# Shaping a nanobody against a DNA repair methyltransferase

Our target is methylated-DNA--[protein]-cysteine S-methyltransferase, which repairs alkylated guanine by moving the alkyl group onto one of its own cysteines. The site is a helical surface that mixes hydrophobic and positively charged side chains, bordered by loops and the end of the chain.

Target sequence: MNNKYKNLKKRSNKQNSKVIGLISRFLNGEEIKFDLNILDFQNCSKFQKRVLIVESMIPRGKVNTYKLLAQNIGSPNASRAVGNALAKNPFPIIIPCHRVIKSNFQIGNYQGGSVMKRKLLESEGVQFKENDMVDPKHLWA

Starting nanobody: EVQLVESGGGLVQTGDSLRLSCAASGSTSGISISAWFRQAPGKQRELVARVLRSGSTGYADFAKVRFTISRDTAKQTVYLQMSSLRPEDTAVYYCAVLVKDLLYWGQGTQVTVSS

Predicted starting complex, target first:
Amino acid sequence: MNNKYKNLKKRSNKQNSKVIGLISRFLNGEEIKFDLNILDFQNCSKFQKRVLIVESMIPRGKVNTYKLLAQNIGSPNASRAVGNALAKNPFPIIIPCHRVIKSNFQIGNYQGGSVMKRKLLESEGVQFKENDMVDPKHLWA
Amino acid sequence: EVQLVESGGGLVQTGDSLRLSCAASGSTSGISISAWFRQAPGKQRELVARVLRSGSTGYADFAKVRFTISRDTAKQTVYLQMSSLRPEDTAVYYCAVLVKDLLYWGQGTQVTVSS
């Protein structure tokens, strides 16, 4: 178990084991929906928390863009700041920041690397066109 | 502070329709997102639908044909119109609203769909 899960709220060992098990099943390609109430946002800025909460609503198999997410949180000119908030996401997998891509449908950067981002999207059924472009049919506005 | 009260749940039969209502009170002018979630016994809470201040809607795949989210801003109420209900739609349905970085929840309303 690595540092990316250190921000789980203090809970019983049984509750933490459930979450770790759900993460393992997610990484094996299973459709898993995480309960955000288990997360400790105390080290997130209010802006980052808002970005993470809204981003968490993107369904499996769908994508959004940094620009649209900025609009959805009410800060339409903040797409760069949204990208920075997602790059520093302390809850990877549980909050699926891999589902946010560039407005030109290129996948962009990911804290686990662009190869991992593509693999995560493909495991969710996201299809790609030429030049690493996500098929626009997967857009969830 | 925002308080949310869901209503409209109940026991219905397969194929029936229901409309859930979520009345918001308190400091409602700051609501940027209104949403419906559901949680079936033994399962994780999942998004059903959400509506933005702009009016733009988003749905989970299971909901996008059979369910419609809407909002009446004059009444500060968000609705979930559910049609063609199935036993797998049985769950507690929760209203949620986002104000800045705070997600407020209602207490939930039970929907039970019998065969």

All structures and binding effects here are computed, and none has been measured. Residues are numbered sequentially along each chain, without an antibody numbering scheme.

In the starting model, the nanobody uses its three binding loops, CDR1 to CDR3, along with its framework. Each variant is made from the best design so far, the working design, and compared with it. Both chains have an Arg50, so watch which is which.

## CDR1 and CDR2

Is p.Ile33Arg/p.Gly58Asn a tighter or a looser binder than the starting design? Far looser, by prediction. The binder's Ile33, in CDR1, rests against target Val54 and Met57, while its Gly58, in CDR2, only grazes target Trp140. The variant cannot be placed on the target with confidence. A charged arginine probably suits that hydrophobic patch poorly, but with two changes at once we cannot assign the blame.

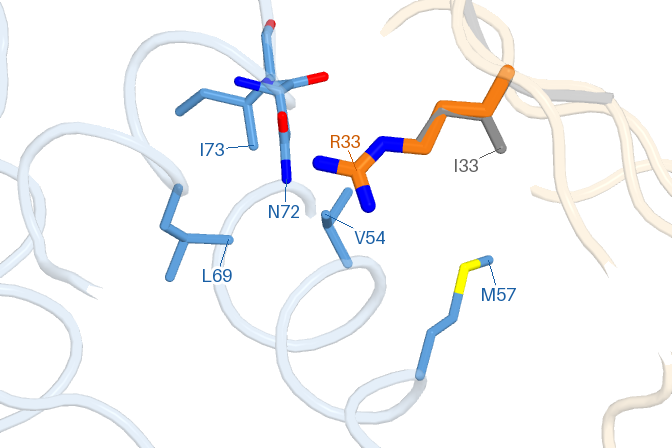
The p.Ile33Arg change is laid onto the earlier design's pose, with the old side chain in gray, the new one in orange, and target Val54, Met57, Leu69, Asn72 and Ile73 in blue. The close-ups each come from a single predicted structure, whose polar contacts are dashed; the text follows the consensus of the predictions, so the two can differ.

What about p.Ile33Leu/p.Gly58Ala: gain, loss or wash? A predicted loss. Leucine keeps the hydrophobic character that faces target Val54 and Met57 but branches at a different carbon, and alanine adds just a methyl group. Even so, no reliable binding arrangement emerges, and the two effects are again entangled.

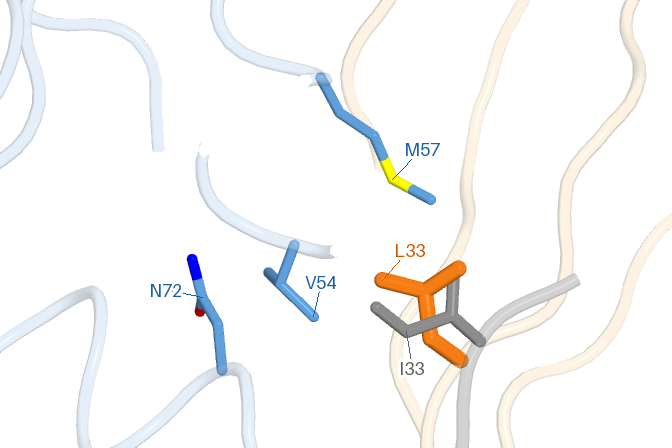
The p.Ile33Leu change appears beside target Val54, Met57 and Asn72.

Is it fair to say that p.Gly58Ala alone outperforms the working design? No, it is predicted to bind far worse. Glycine's glancing contact with target Trp140 gives way to an uncertain complex. Perhaps there is no room for a side chain here, or the backbone needs glycine's flexibility. Either would fit all three variants that replace it. The milder loss with Leu33 present also warns us against blaming that leucine.

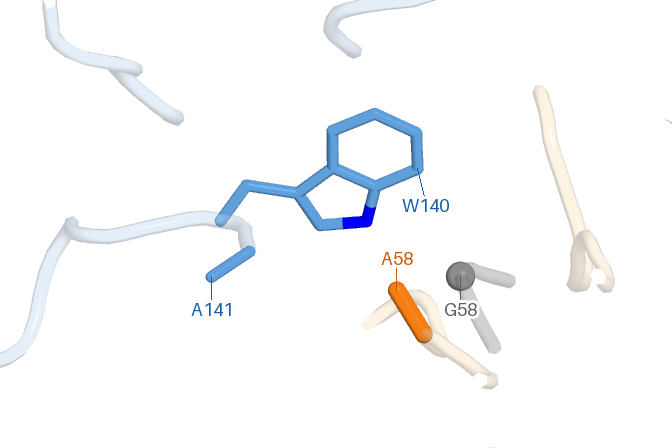
The p.Gly58Ala change is shown with target Trp140 and Ala141.

## CDR3 and the helical face

True or false: p.Leu103Ile strengthens binding? False; predicted binding is much weaker. The binder's Leu103, in CDR3, brushes target Ile53, and with isoleucine the model finds no dependable placement. Branching closer to the backbone might disturb the loop, but so light a contact does not explain so large a loss.

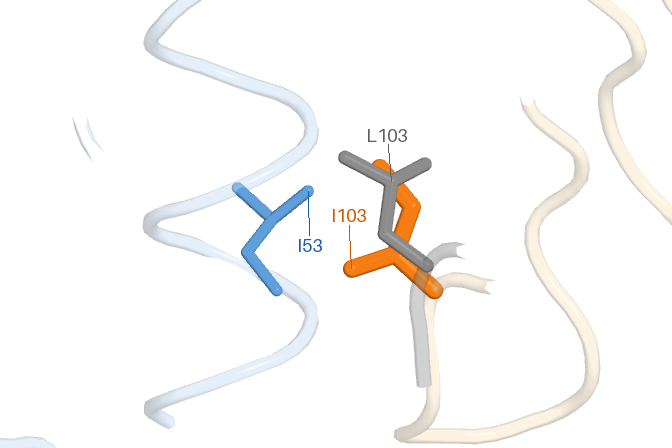
The p.Leu103Ile change is drawn next to target Ile53.

Does p.Leu98Asn bind more tightly or more loosely? Much more loosely, the prediction says. The binder's Leu98, also in CDR3, lies against target Ile53, whereas the asparagine variant has no trustworthy pose. The two side chains are similar in size, so the likely problem is polarity: an amide gives up water on burial and gets no hydrogen bond from an isoleucine side chain in return.

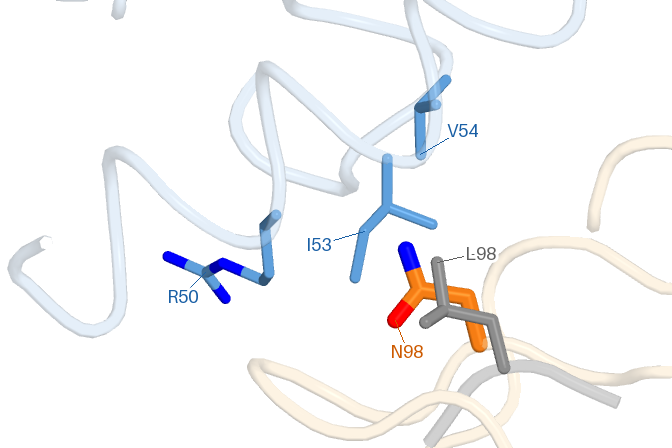
The p.Leu98Asn change appears with target Arg50, Ile53 and Val54.

Is p.Leu98Met/p.Asp101Asn a gain, a loss or a wash? A large computed loss. In the working design, Leu98 meets target Ile53, while Asp101 sits against target Lys46 and Lys49 and hydrogen-bonds to the latter through its own backbone. The variant's contacts are too uncertain to read. Methionine alters the hydrophobic shape and asparagine removes a negative charge beside two lysines, so either could be responsible.

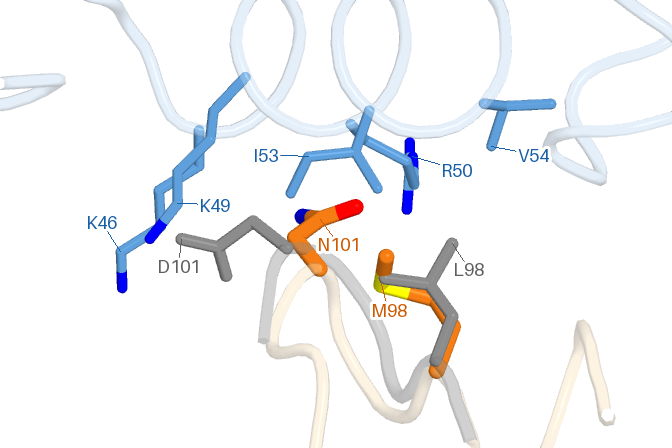
The p.Leu98Met/p.Asp101Asn changes are laid onto the earlier design's pose, with target Lys46, Lys49, Arg50, Ile53 and Val54.

## CDR2 and the target's tail

Can we say that p.Tyr59Phe beats the working design? No, predicted binding is about the same, and tyrosine stays. This CDR2 residue hydrogen-bonds to target Trp140 through its backbone both before and after the change. That bond does not involve the ring's hydroxyl, which is presumably why the hydroxyl is dispensable.

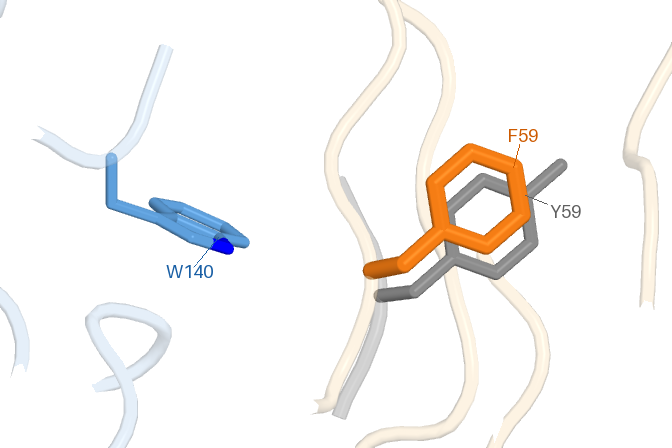
The p.Tyr59Phe change is shown beside target Trp140.

True or false: p.Arg50Leu improves binding? False; modelled binding falls sharply. The binder's Arg50, in CDR2, lies against target Trp140 and hydrogen-bonds to the backbone of target Ala141. With leucine, no convincing complex is found. Leucine is shorter and its side chain cannot donate a hydrogen bond, so it probably cannot do both jobs.

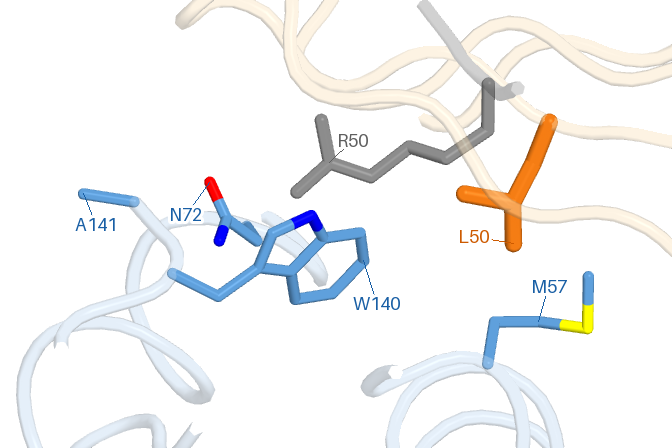
The binder's p.Arg50Leu change appears with target Met57, Asn72, Trp140 and Ala141.

## Charged residues in the loops

Does p.Lys100Glu make a tighter or a looser binder? A far tighter one, by prediction, and it becomes the working design. This CDR3 position only skims target Arg50, whether it holds lysine or glutamate, so direct contacts do not explain the gain. Charge may. Electrostatic forces act across gaps, and the change could turn repulsion into attraction near the target's Lys46, Lys49 and Arg50.

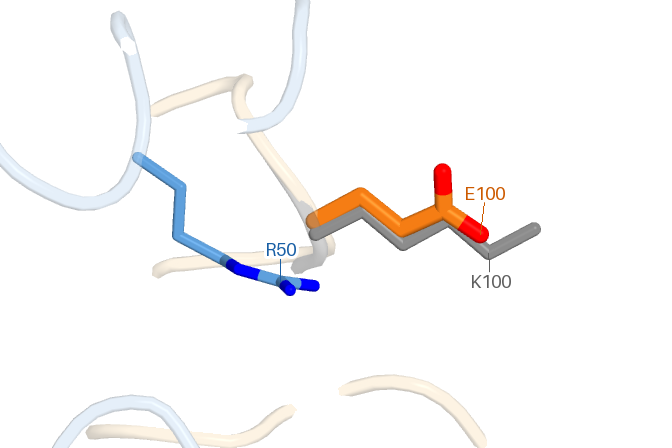
The p.Lys100Glu change is drawn with the target's Arg50.

With Glu100 in place, how does p.Arg50Met/p.Asp101Asn come out: gain, loss or wash? A heavy predicted loss. It replaces both the binder arginine that meets target Trp140 and Ala141 and the aspartate beside target Lys46 and Lys49, and the pose becomes unreliable. Asn101 has now appeared in two weaker variants, but never alone, so its own cost is unknown.

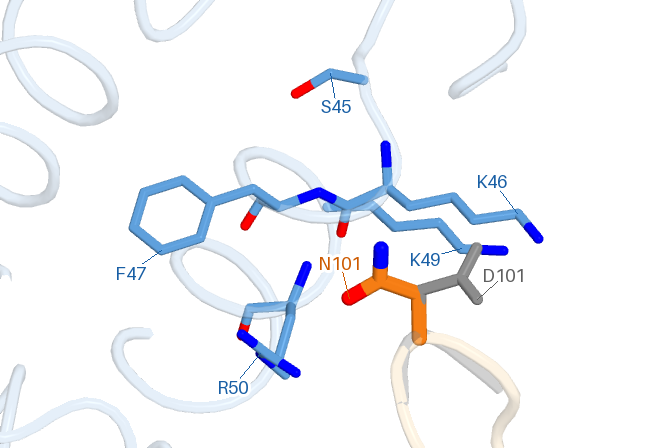
The p.Asp101Asn change is laid onto the earlier design's pose, near target Ser45, Lys46, Phe47, Lys49 and Arg50.

## CDR1 and CDR2 across the helices and tail

Would you say that p.Ile33Thr outperforms the working design? It does not; it is expected to bind far worse. Isoleucine here touches both Val54 and Met57 of the target, whereas threonine keeps only Met57. Threonine branches at the same carbon but is smaller and more polar, which suggests that this patch needs enough hydrophobic bulk to cover both residues.

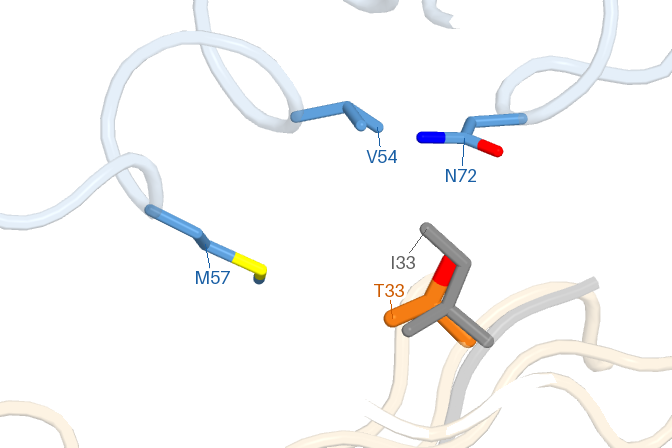
The p.Ile33Thr change is shown with target Val54, Met57 and Asn72.

True or false: p.Ser34Met/p.Ser56Arg strengthens binding? True; predicted binding improves, and both changes are carried forward. Position 34, in CDR1, has no consistent target contact as serine or as methionine. In CDR2, Ser56 scarcely reaches target Ala141, while the longer arginine settles against it. That added contact is a tempting explanation, but methionine might also support the binder's own structure, and neither change is tested alone.

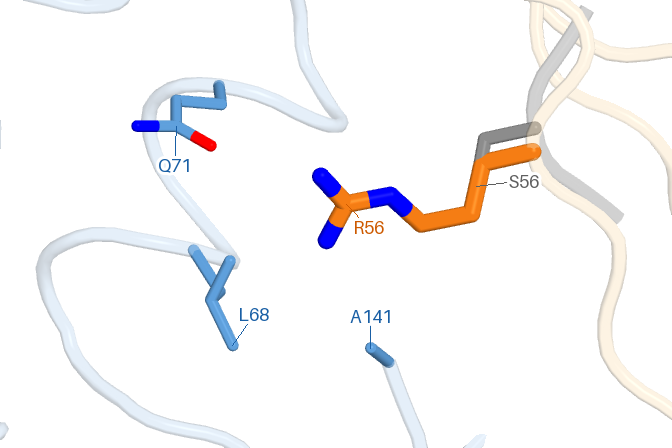
The p.Ser56Arg change appears with target Leu68, Gln71 and Ala141.

Is p.Ser32Val tighter or looser than this new working design? Tighter in the prediction, so it is kept too. Serine at this CDR1 position makes no lasting contact, while valine nestles against target Ile73, plausibly extending the hydrophobic contact made by the neighbouring Ile33. Elsewhere, a salt bridge between binder Asp101 and target Lys49 is lost, so the gain apparently outweighs any cost of losing it.

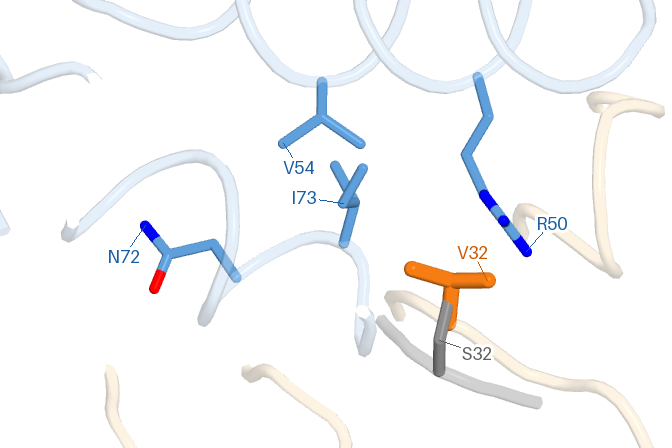
The p.Ser32Val change is drawn with target Arg50, Val54, Asn72 and Ile73.

Now take p.Arg50Met by itself: gain, loss or wash? A large predicted loss. The binder's Arg50 by now touches target Met57 as well as Trp140, and still bonds to the backbone of Ala141. The methionine variant cannot be positioned reliably. A long, flexible side chain seems insufficient without arginine's charged, hydrogen-bonding tip, and this loss needs no help from Asn101.

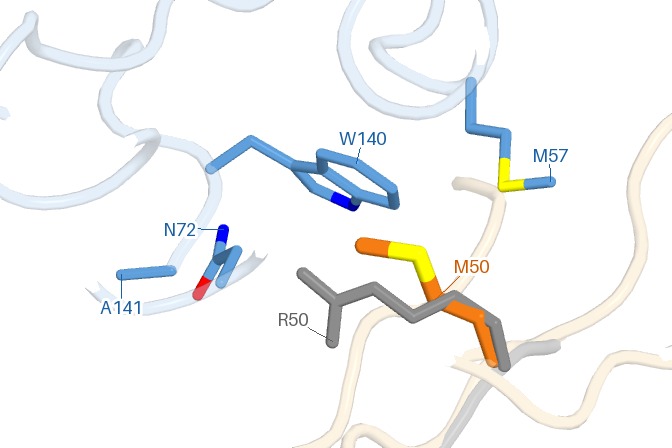
The binder's p.Arg50Met change is shown with target Met57, Asn72, Trp140 and Ala141.

Is it fair to say that p.Arg50Tyr betters the working design? No, its computed binding is far weaker. Arginine's contacts with target Met57, Trp140 and Ala141 give way to an ill-defined complex. Tyrosine can both pack and donate a hydrogen bond, but it is rigid and neutral. Together with leucine and methionine, it suggests that the site depends on arginine's combination of reach, charge and bonding geometry.

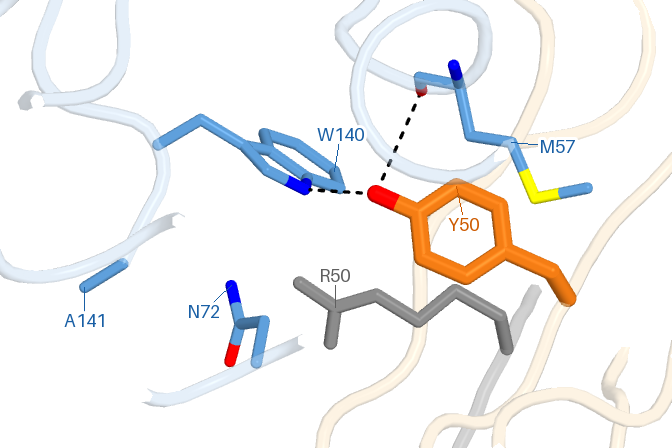
The binder's p.Arg50Tyr change appears beside target Met57, Asn72, Trp140 and Ala141.

## The whole interface

The best design overall is p.Ser32Val/p.Ser34Met/p.Ser56Arg/p.Lys100Glu. It is predicted to bind far better than the starting nanobody, and its interface is modelled with confidence.

Final sequence: EVQLVESGGGLVQTGDSLRLSCAASGSTSGIVIMAWFRQAPGKQRELVARVLRSGRTGYADFAKVRFTISRDTAKQTVYLQMSSLRPEDTAVYYCAVLVEDLLYWGQGTQVTVSS

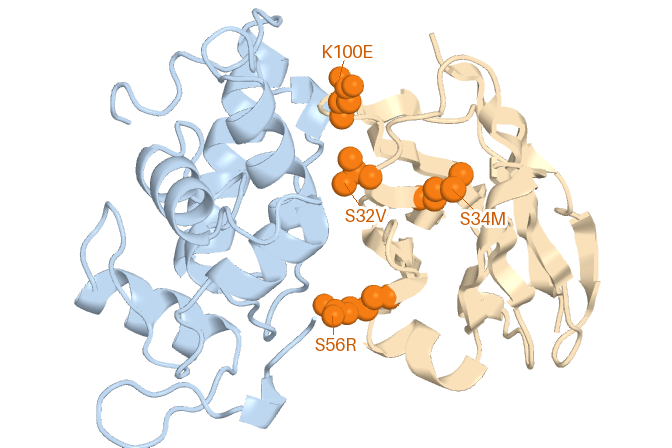
The whole final complex shows the target in pale blue and the binder in pale orange, with side chains that differ from the start as orange spheres.

So what does this target want? On its helices, the predictions favor well-fitted hydrophobic side chains: binder Val32 on target Ile73, Ile33 across Val54 and Met57, and Leu98 and Leu103 on Ile53. Near the target's Lys46, Lys49 and Arg50, they favor an acidic CDR3, with direct evidence for Glu100 and only suggestive evidence for Asp101.

At the target's tail, they favor arginine at binder position 50 and glycine at 58, while position 59 bonds through its backbone and accepts tyrosine or phenylalanine. Binder Arg56, favored together with Met34, touches target Ala141 and hydrogen-bonds to Asn72 in the final model.

The framework also contributes in that model, although no variant tests it. Binder Phe37 and Leu47 cover target Met57, with Leu47 also reaching Trp140. Binder Gln44 bonds to the backbone of target Lys33, and Glu46 and Asp61 form salt bridges with target Lys33 and Lys62, respectively.

The predictions argue against polar replacements at binder positions 33 and 98, lysine at 100, and giving up Arg50. They also discourage treating a light contact as free to change, since even alanine at 58 or isoleucine at 103 carries a large predicted cost.